# Fitting a minibinder to a head-tail adaptor protein

The surface this binder covers, on a head-tail adaptor protein from Pseudomonadota, is partly greasy and partly charged. A helix near the target's N-terminus offers hydrophobic side chains, the neighbouring strands carry two arginines, and loops form the rim. The 91-residue minibinder lies across this surface mainly with its first and third helices.

Target sequence: MSLFDGMAGVLTGVFGAPTIYQPKGDVSRTVDAVCRNGPIEVTDAEGHTVMILSPTLRVRRDLAPELARGDIILPSAPVTMAGRTFEVINMLPSGSPAQDSFLIAELEEVDP

Starting binder sequence: SLQFAKELMAIVDRAKKLKEAFFTSNPDLKTLREFIRQAEAILYDLDRLRKANPNESAEGLGSLTFLQWAVENLLDDIKVKEAKLIAELNN

The predicted pose of the binder on its target:
Amino acid sequence: MSLFDGMAGVLTGVFGAPTIYQPKGDVSRTVDAVCRNGPIEVTDAEGHTVMILSPTLRVRRDLAPELARGDIILPSAPVTMAGRTFEVINMLPSGSPAQDSFLIAELEEVDP
Amino acid sequence: SLQFAKELMAIVDRAKKLKEAFFTSNPDLKTLREFIRQAEAILYDLDRLRKANPNESAEGLGSLTFLQWAVENLLDDIKVKEAKLIAELNN
């Protein structure tokens, strides 16, 4: 139990938006998460900043531990992504050698 | 650290209040521009907090990044509403 475990819950509860998550080959469920319709910065293993222009998802690990390439995401926010269907195409590094409470996924819009 | 967590929670509280204000009022253009300034100040303060704490835990920095993404989305939403209101006023 870290100092930040409760904080991740508060952040997700206050700022997360309902997001339909469909693991490949499984039933959908709603998770609170944050999506960005680019750009974001991530830090690679060598410490260099890399800009990701694709849509992305950030979600608590506990809510979607099985998140992987091929999964389907239907965000409710932001307005530029709401009501559109996305597929996970890549799992992004956290930018830290230690595990944090969140997973980051790169998304690509697909037709339902 | 405890100090980082306290500073981050203070920024969380500011961001929560901004979100509540934006979604529970019918802001005019002047108010929307004030909300934009507040969102930008929050993002500036988050950047400053990150840079002042390069050795903070992955959990702490991950939480900061989550808030950063949420506030960036809020700022985008505010700017969309600002643009819509400007278009309405020009008609």

However plausible they look, all structures and binding effects here are computed predictions, not measurements. Each mutant is made from the best design so far and compared with it, and every substitution is in the binder.

## The hydrophobic patch and target R36

Could you tell me whether A5M with G60W improves affinity? No, predicted affinity is steady. In helix 3, the glycine only grazes target F4, whereas tryptophan lies against target L3, F4 and M7. In helix 1, however, position 5 gives up target L3 and F4, and the binder's own F4 loses target F4. Gains and losses may cancel, and the starting design stays.

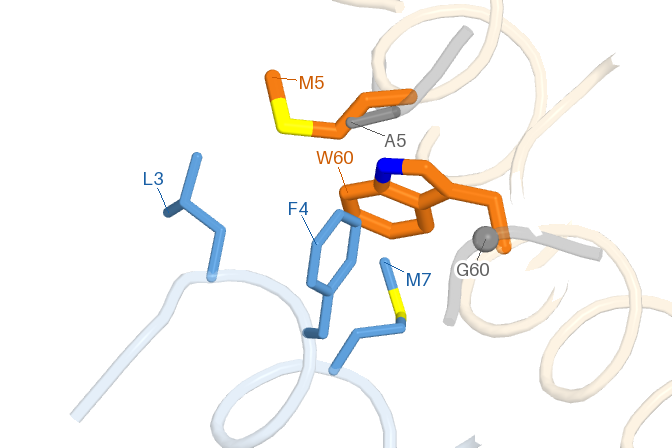
G60W and A5M beside target L3, F4 and M7, with old side chains in gray, new ones in orange and target residues in blue. Only one of the repeated predictions is pictured each time, with dashes for its possible hydrogen bonds; the text counts only contacts that most of the models share.

What is your verdict on A5Q, A15L, E72M and D76L together: tighter, looser or the same? Far looser, by prediction. Originally the two alanines touch target L3, F4 and F15, and both acids form salt bridges with target R36. Removing both charges may be costly, but the mutant cannot be placed reliably on the target, so no new contacts can be read.

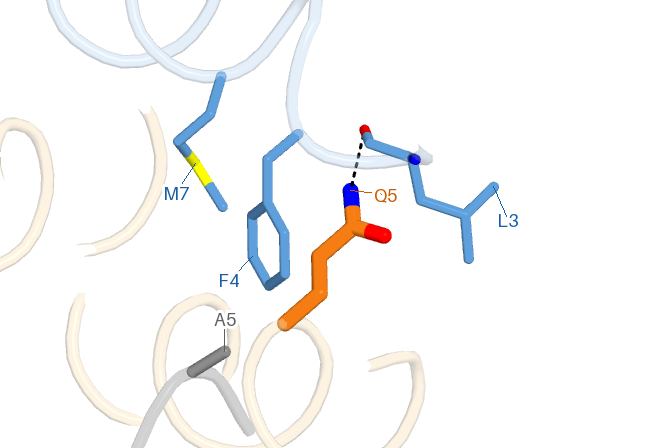
The site of A5Q, with target L3, F4 and M7.

Tighter or looser binding after E72K? Neither, really, in the model. This helix 3 glutamate makes a salt bridge and a backbone hydrogen bond with target R36, while lysine merely rests against it. Since even a charge reversal is tolerated, that salt bridge probably contributes little. The glutamate stays.

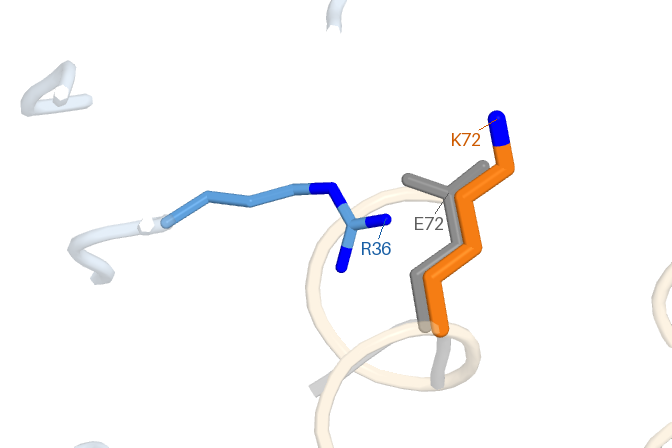
E72K next to target R36.

What is your call on E59I with S63Q: keep, cut or indifferent? Indifferent; predicted binding is flat, and neither is adopted. Early in helix 3, isoleucine keeps target F4, loses target D100 and removes a negative charge close to target D5. Glutamine reaches target F4 and L11 as well as the M7 that serine touches. The wider reach brings no net benefit in this pair.

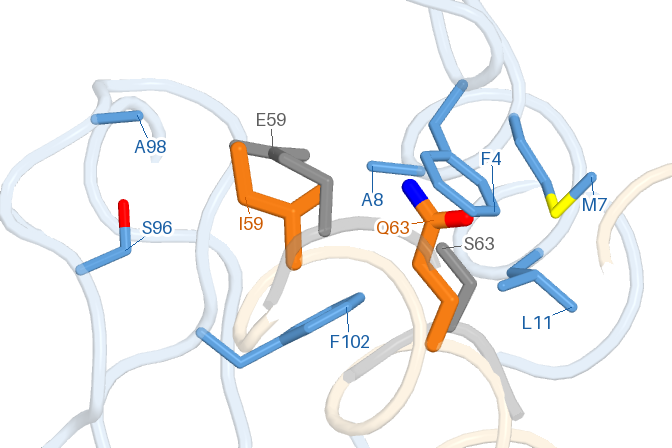
E59I and S63Q among target F4, M7, L11 and nearby residues.

Should the mutant with L2A, A5S, K19R and E59W count as a gain of binding? No, it is predicted to lose heavily. In helix 1, positions 2 and 5 let go of target L3, and arginine leans on target F15 in place of lysine's hydrogen bond to the target V14 backbone. Position 59 trades target F4 and D100 for S101. Any of these losses could contribute.

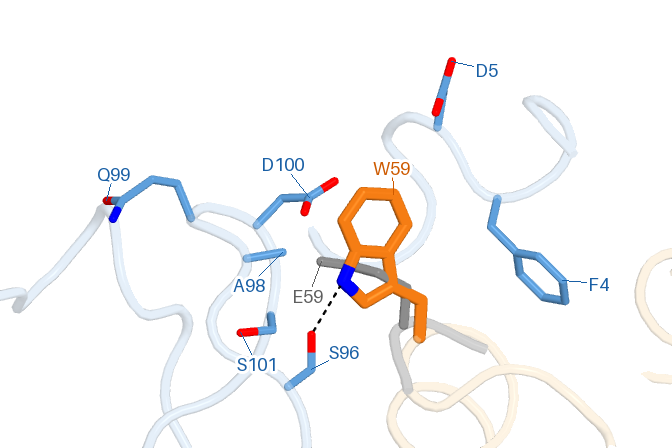
E59W with target F4, D5 and residues including D100 and S101.

## The middle of helix 3

Would you say that T65D improves affinity? Yes, computed affinity improves. Threonine simply rests against target R58, while aspartate keeps that contact and adds a salt bridge. Elsewhere, binder G62 loses its backbone hydrogen bond to that arginine, and helix 1 picks up contacts with target V10 and F15. The new charge pair is the likeliest reason for the gain, and T65D is carried forward.

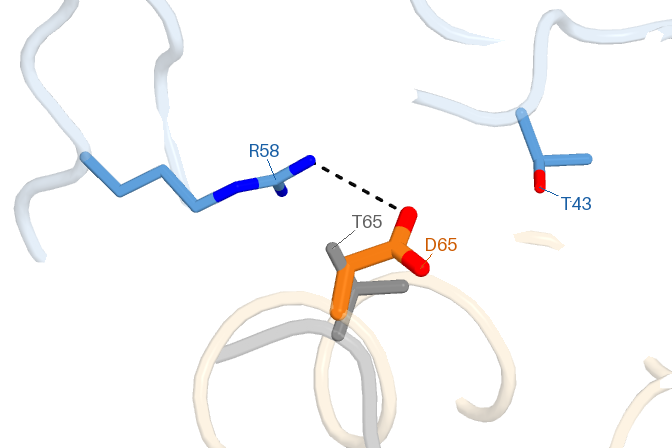
T65D beside target R58 and T43.

How do you judge L67K with E72L: tighter, looser or the same? Looser, the prediction says. Binder L67 sits against target L11 and F15; lysine leaves F15 and hydrogen-bonds to the backbone of target V10 and L11. Position 72 loses its salt bridge, and the binder shifts, giving up contacts with target L3 and F4. Because E72K removes the same bridge harmlessly, a charge in the greasy patch is the stronger suspect.

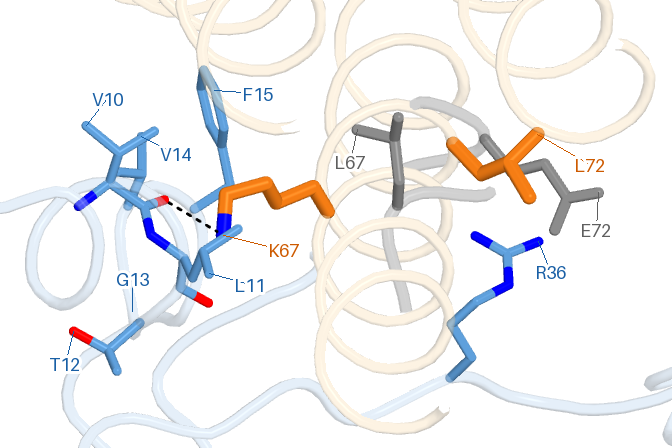
L67K and E72L with target V10 through F15 and R36.

## The edges of the site

Is binding tighter or looser after K16V with G62N? It is expected to be looser. Valine in helix 1 adds target F15 to lysine's contact with target V14. Asparagine in helix 3, like glycine, only skims target R58 and F102, and also comes near D100 and I104. These contacts do not explain the drop.

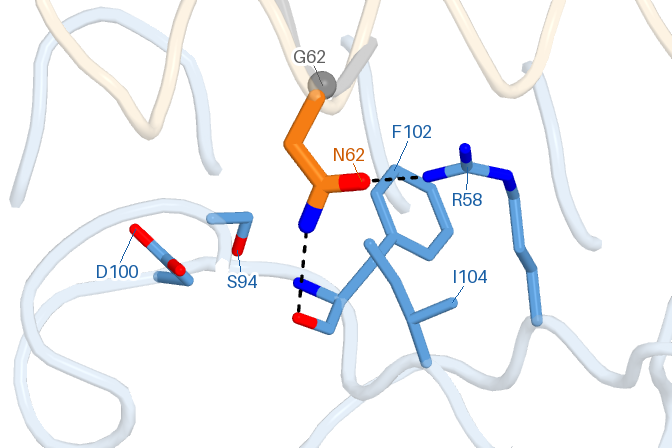
G62N among target R58, S94, D100, F102 and I104.

Keep, cut or indifferent for K16F with R50I? Cut; modelled binding worsens sharply. Phenylalanine touches target V14 just as lysine does, and isoleucine in helix 2 loses arginine's faint contact with target T43. Other contacts come and go, including the loss of a hydrogen bond from binder E59 to target S2. Replacing two positive charges with greasy groups may be unfavorable, but their effects cannot be separated.

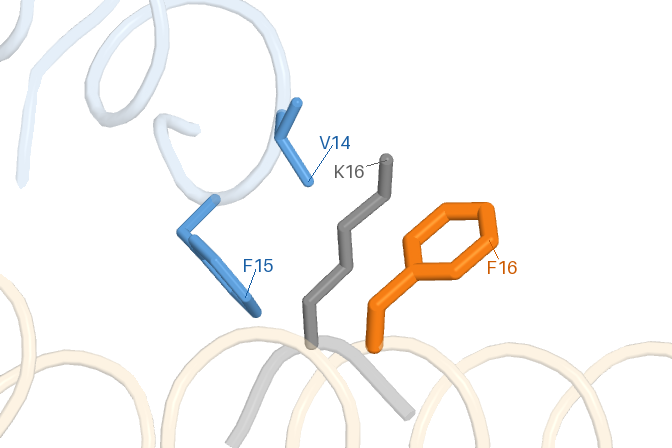
K16F beside target V14 and F15.

Does S57N with G62I qualify as a gain of binding? No, the predicted loss is large. Asparagine, in the loop before helix 3, settles against target F4, which serine hardly reaches. Isoleucine meets target F102 and restores the backbone hydrogen bond to target R58. Yet helix 1 loses contacts with target M7, V10 and F15, so bulk at position 62 may disturb how the binder sits.

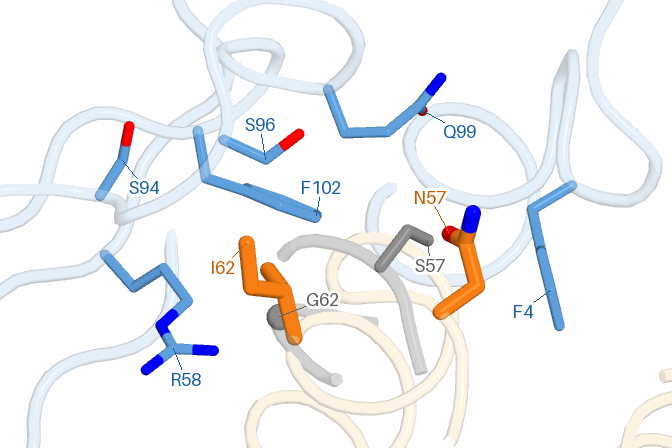
G62I and S57N with target F4, R58, F102 and nearby residues.

Can you say whether R50Y alone improves affinity? No, predicted affinity drops. The helix 2 arginine only brushes target T43, and tyrosine finds no lasting partner. So slight a contact hardly explains the result; an effect on overall charge or on the binder's own fold is possible.

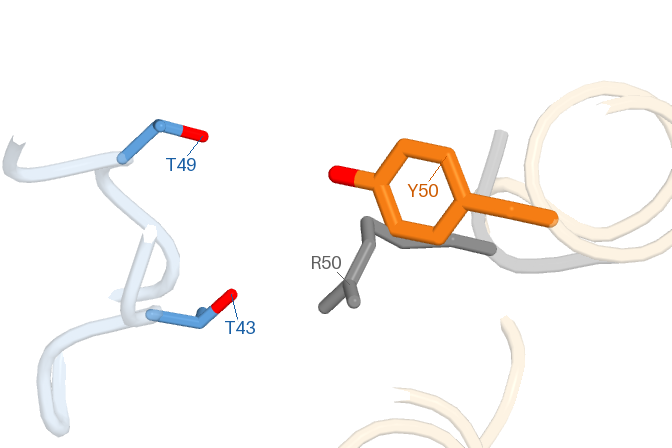
R50Y with target T43 and T49.

What verdict would you give K16Y with E72F: tighter, looser or the same? Looser, as modelled. The rings keep their predecessors' partners, target V14 and R36 respectively. However, that arginine loses both its salt bridge to position 72 and its hydrogen bond from binder N73. Removing two polar partners may cost more than removing one, though the tyrosine could also be responsible.

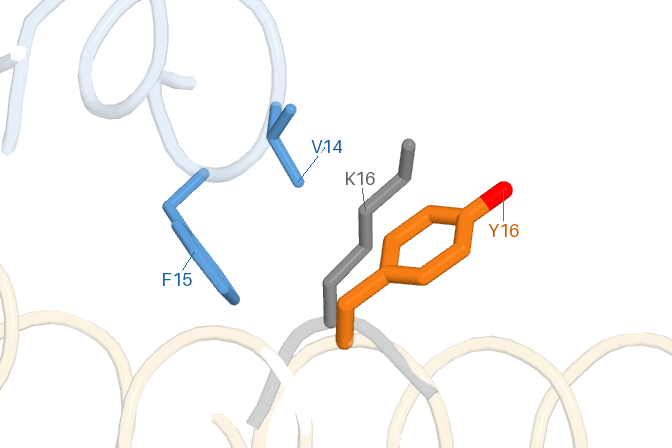
K16Y next to target V14 and F15.

## Around the target's arginines

Tighter or looser after E56F with W69Y? Tighter, by prediction. In helix 3, tryptophan spreads over the target's V34, R36, I40 and T56 through R58. Tyrosine keeps R36, I40 and R58 and adds a hydrogen bond to R58. In the binder's loop, position 56 goes from grazing target F4 to having no stable contact. The new hydrogen bond is a plausible cause, though it is not tested alone. Both substitutions are carried forward.

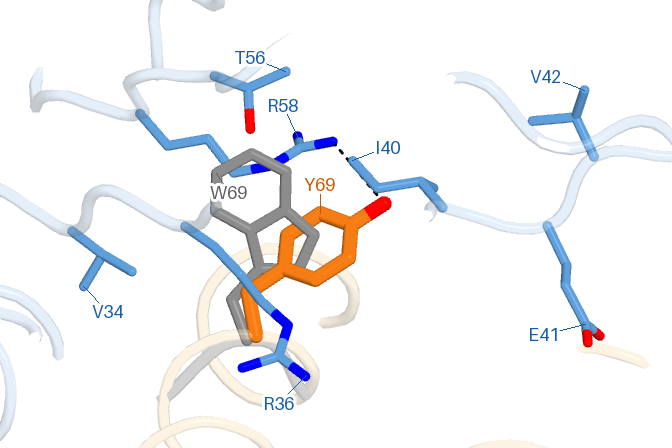
W69Y among target V34, R36, I40, R58 and their neighbours.

How would you call G60L, F66Y, Y69D and E72L together: keep, cut or indifferent? Keep; predicted binding improves, and all four helix 3 substitutions join the best design so far. L60 rests on target F4, which glycine scarcely reaches. Y66 retains phenylalanine's contacts with target L11, T12, V34, R58 and F102. D69 gives up target I40 and replaces tyrosine's hydrogen bond with a salt bridge to target R58, while L72 stays against target R36 without a charge pair.

Target R58 now has two acidic partners, binder D65 and D69, which may explain the gain, although no single substitution can take the credit. E72L also appears in an earlier losing mutant, a reminder that a group's outcome says little about each member.

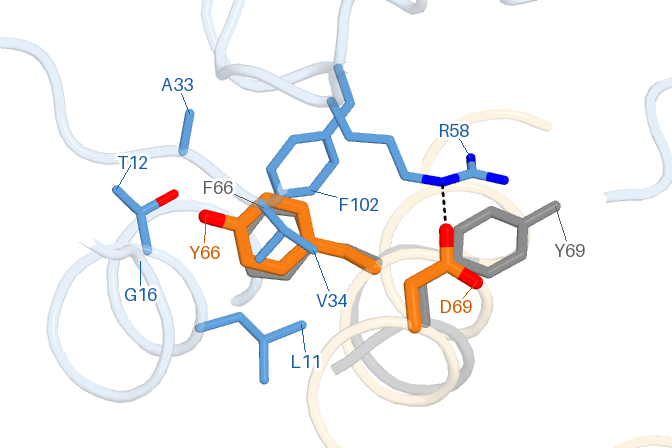
F66Y and Y69D with target L11, T12, V34, R58, F102 and nearby residues.

## The target's helix and flanking loops

Is the mutant with E59Y, L60Y, S63I and N73L a gain-of-binding variant? No, it is predicted to bind far more weakly. Position 59 moves its hydrogen bond from target S96 to D100, and position 60 nearly loses target F4, although I63 fits closer than serine to target M7, A8 and L11. L73 cannot make asparagine's hydrogen bonds to target R36 and the C35 backbone, and binder D65 loses its salt bridge. The polar losses probably outweigh the added packing.

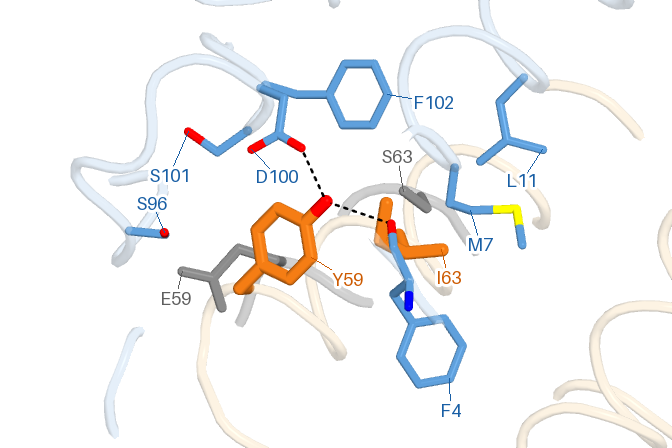
E59Y and S63I among target residues including M7, L11, S96, D100 and S101.

Could you tell me whether L2V, K16L, L60M and L72D improve affinity? No, computed affinity falls steeply. Position 2 loses a faint touch on target L3, while L16 adds target F15 and M60 adds target M7. D72 stays against target R36 but forms no salt bridge. Binder A58 and E59 lose the target loop at G95 and S96, which may matter more than the new hydrophobic contacts.

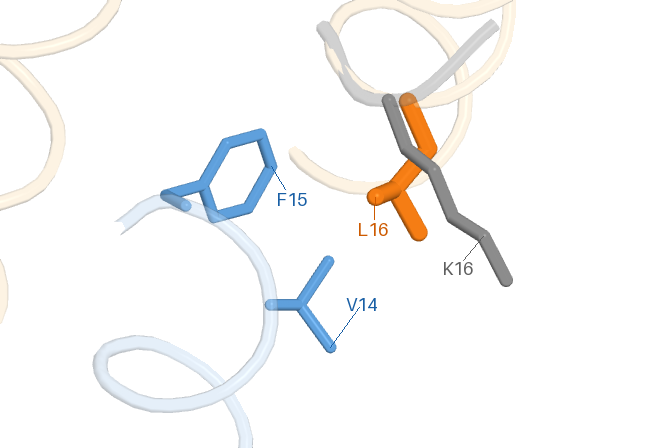
K16L beside target V14 and F15.

Tighter, looser or the same for L60Y with A70M? Much looser, the model suggests. Tyrosine loses leucine's contact with target F4, and methionine touches target F15 as alanine already does. Binder E59 parts from target S96, and binder D65 no longer nestles against target R58. The larger side chains may unseat helix 3.

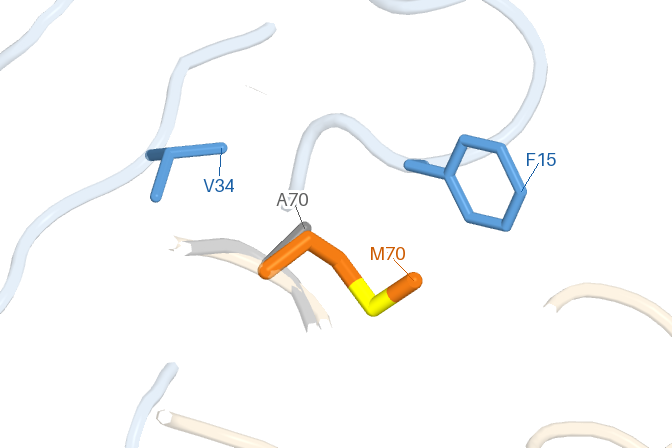
A70M with target F15 and V34.

Does K16H make binding tighter or looser? Neither, really, by prediction. Histidine lies against target V14 just as lysine does, so this helix 1 contact does not seem to require lysine itself. The best design so far is unchanged.

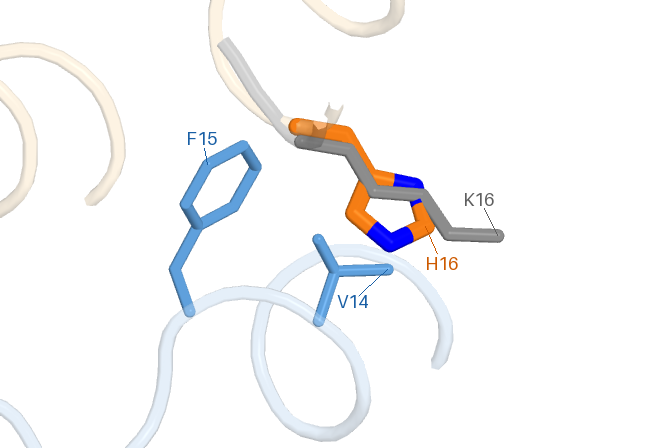
K16H next to target V14 and F15.

Keep, cut or indifferent for L2V, F4N, S63D and L67I? Indifferent; expected binding is flat, and none is adopted. In helix 1, valine draws closer to target L3, while asparagine all but loses target F4. In helix 3, D63 engages target M7 and L11 more than serine does, and I67 preserves leucine's contacts with target L11 and F15. Binder L8 and D77 lose target M7 and P78 respectively, so the changes may balance out.

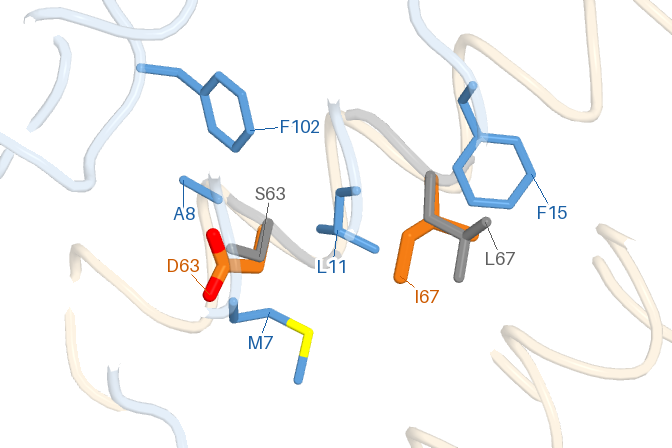
S63D and L67I among target M7, A8, L11, F15 and F102.

## The whole interface

The best design overall carries E56F, G60L, T65D, F66Y, W69D and E72L, and is predicted to bind far better than the starting design.

Its sequence: SLQFAKELMAIVDRAKKLKEAFFTSNPDLKTLREFIRQAEAILYDLDRLRKANPNFSAELLGSLDYLQDAVLNLLDDIKVKEAKLIAELNN

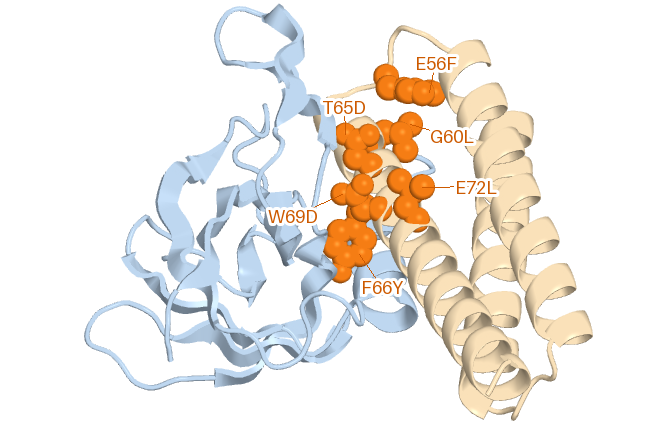
The whole final complex, with the target in pale blue, the binder in pale orange and side chains that differ from the start as orange spheres.

The predictions favor short acidic side chains facing target R58. Binder D65 has the clearest support, since it helps as a lone substitution, while D69 arrives within a successful group. Near target R36, the favored design keeps the hydrogen bonds of binder N73 and the salt bridge of binder D76, whereas position 72 need not be acidic.

Over the target's F4, M7, L11 and F15, the predictions favor hydrophobic side chains of moderate size: binder L8, M9 and V12 in helix 1, and leucine at 60 and leucine or isoleucine at 67 in helix 3. An aromatic ring at binder position 66 spans the target's helix and strands, while binder E59 hydrogen-bonds to the target's loop at S96.

The models argue against enlarging binder G62 or A70, placing lysine at 67, using aromatics at 59 or tyrosine at 60, and making 16 hydrophobic, although each of these warnings comes from combined substitutions. Binder R50 is also best retained, despite its slight contact. Overall, the predictions favor matching the target's charges and keeping both helices seated over adding bulk.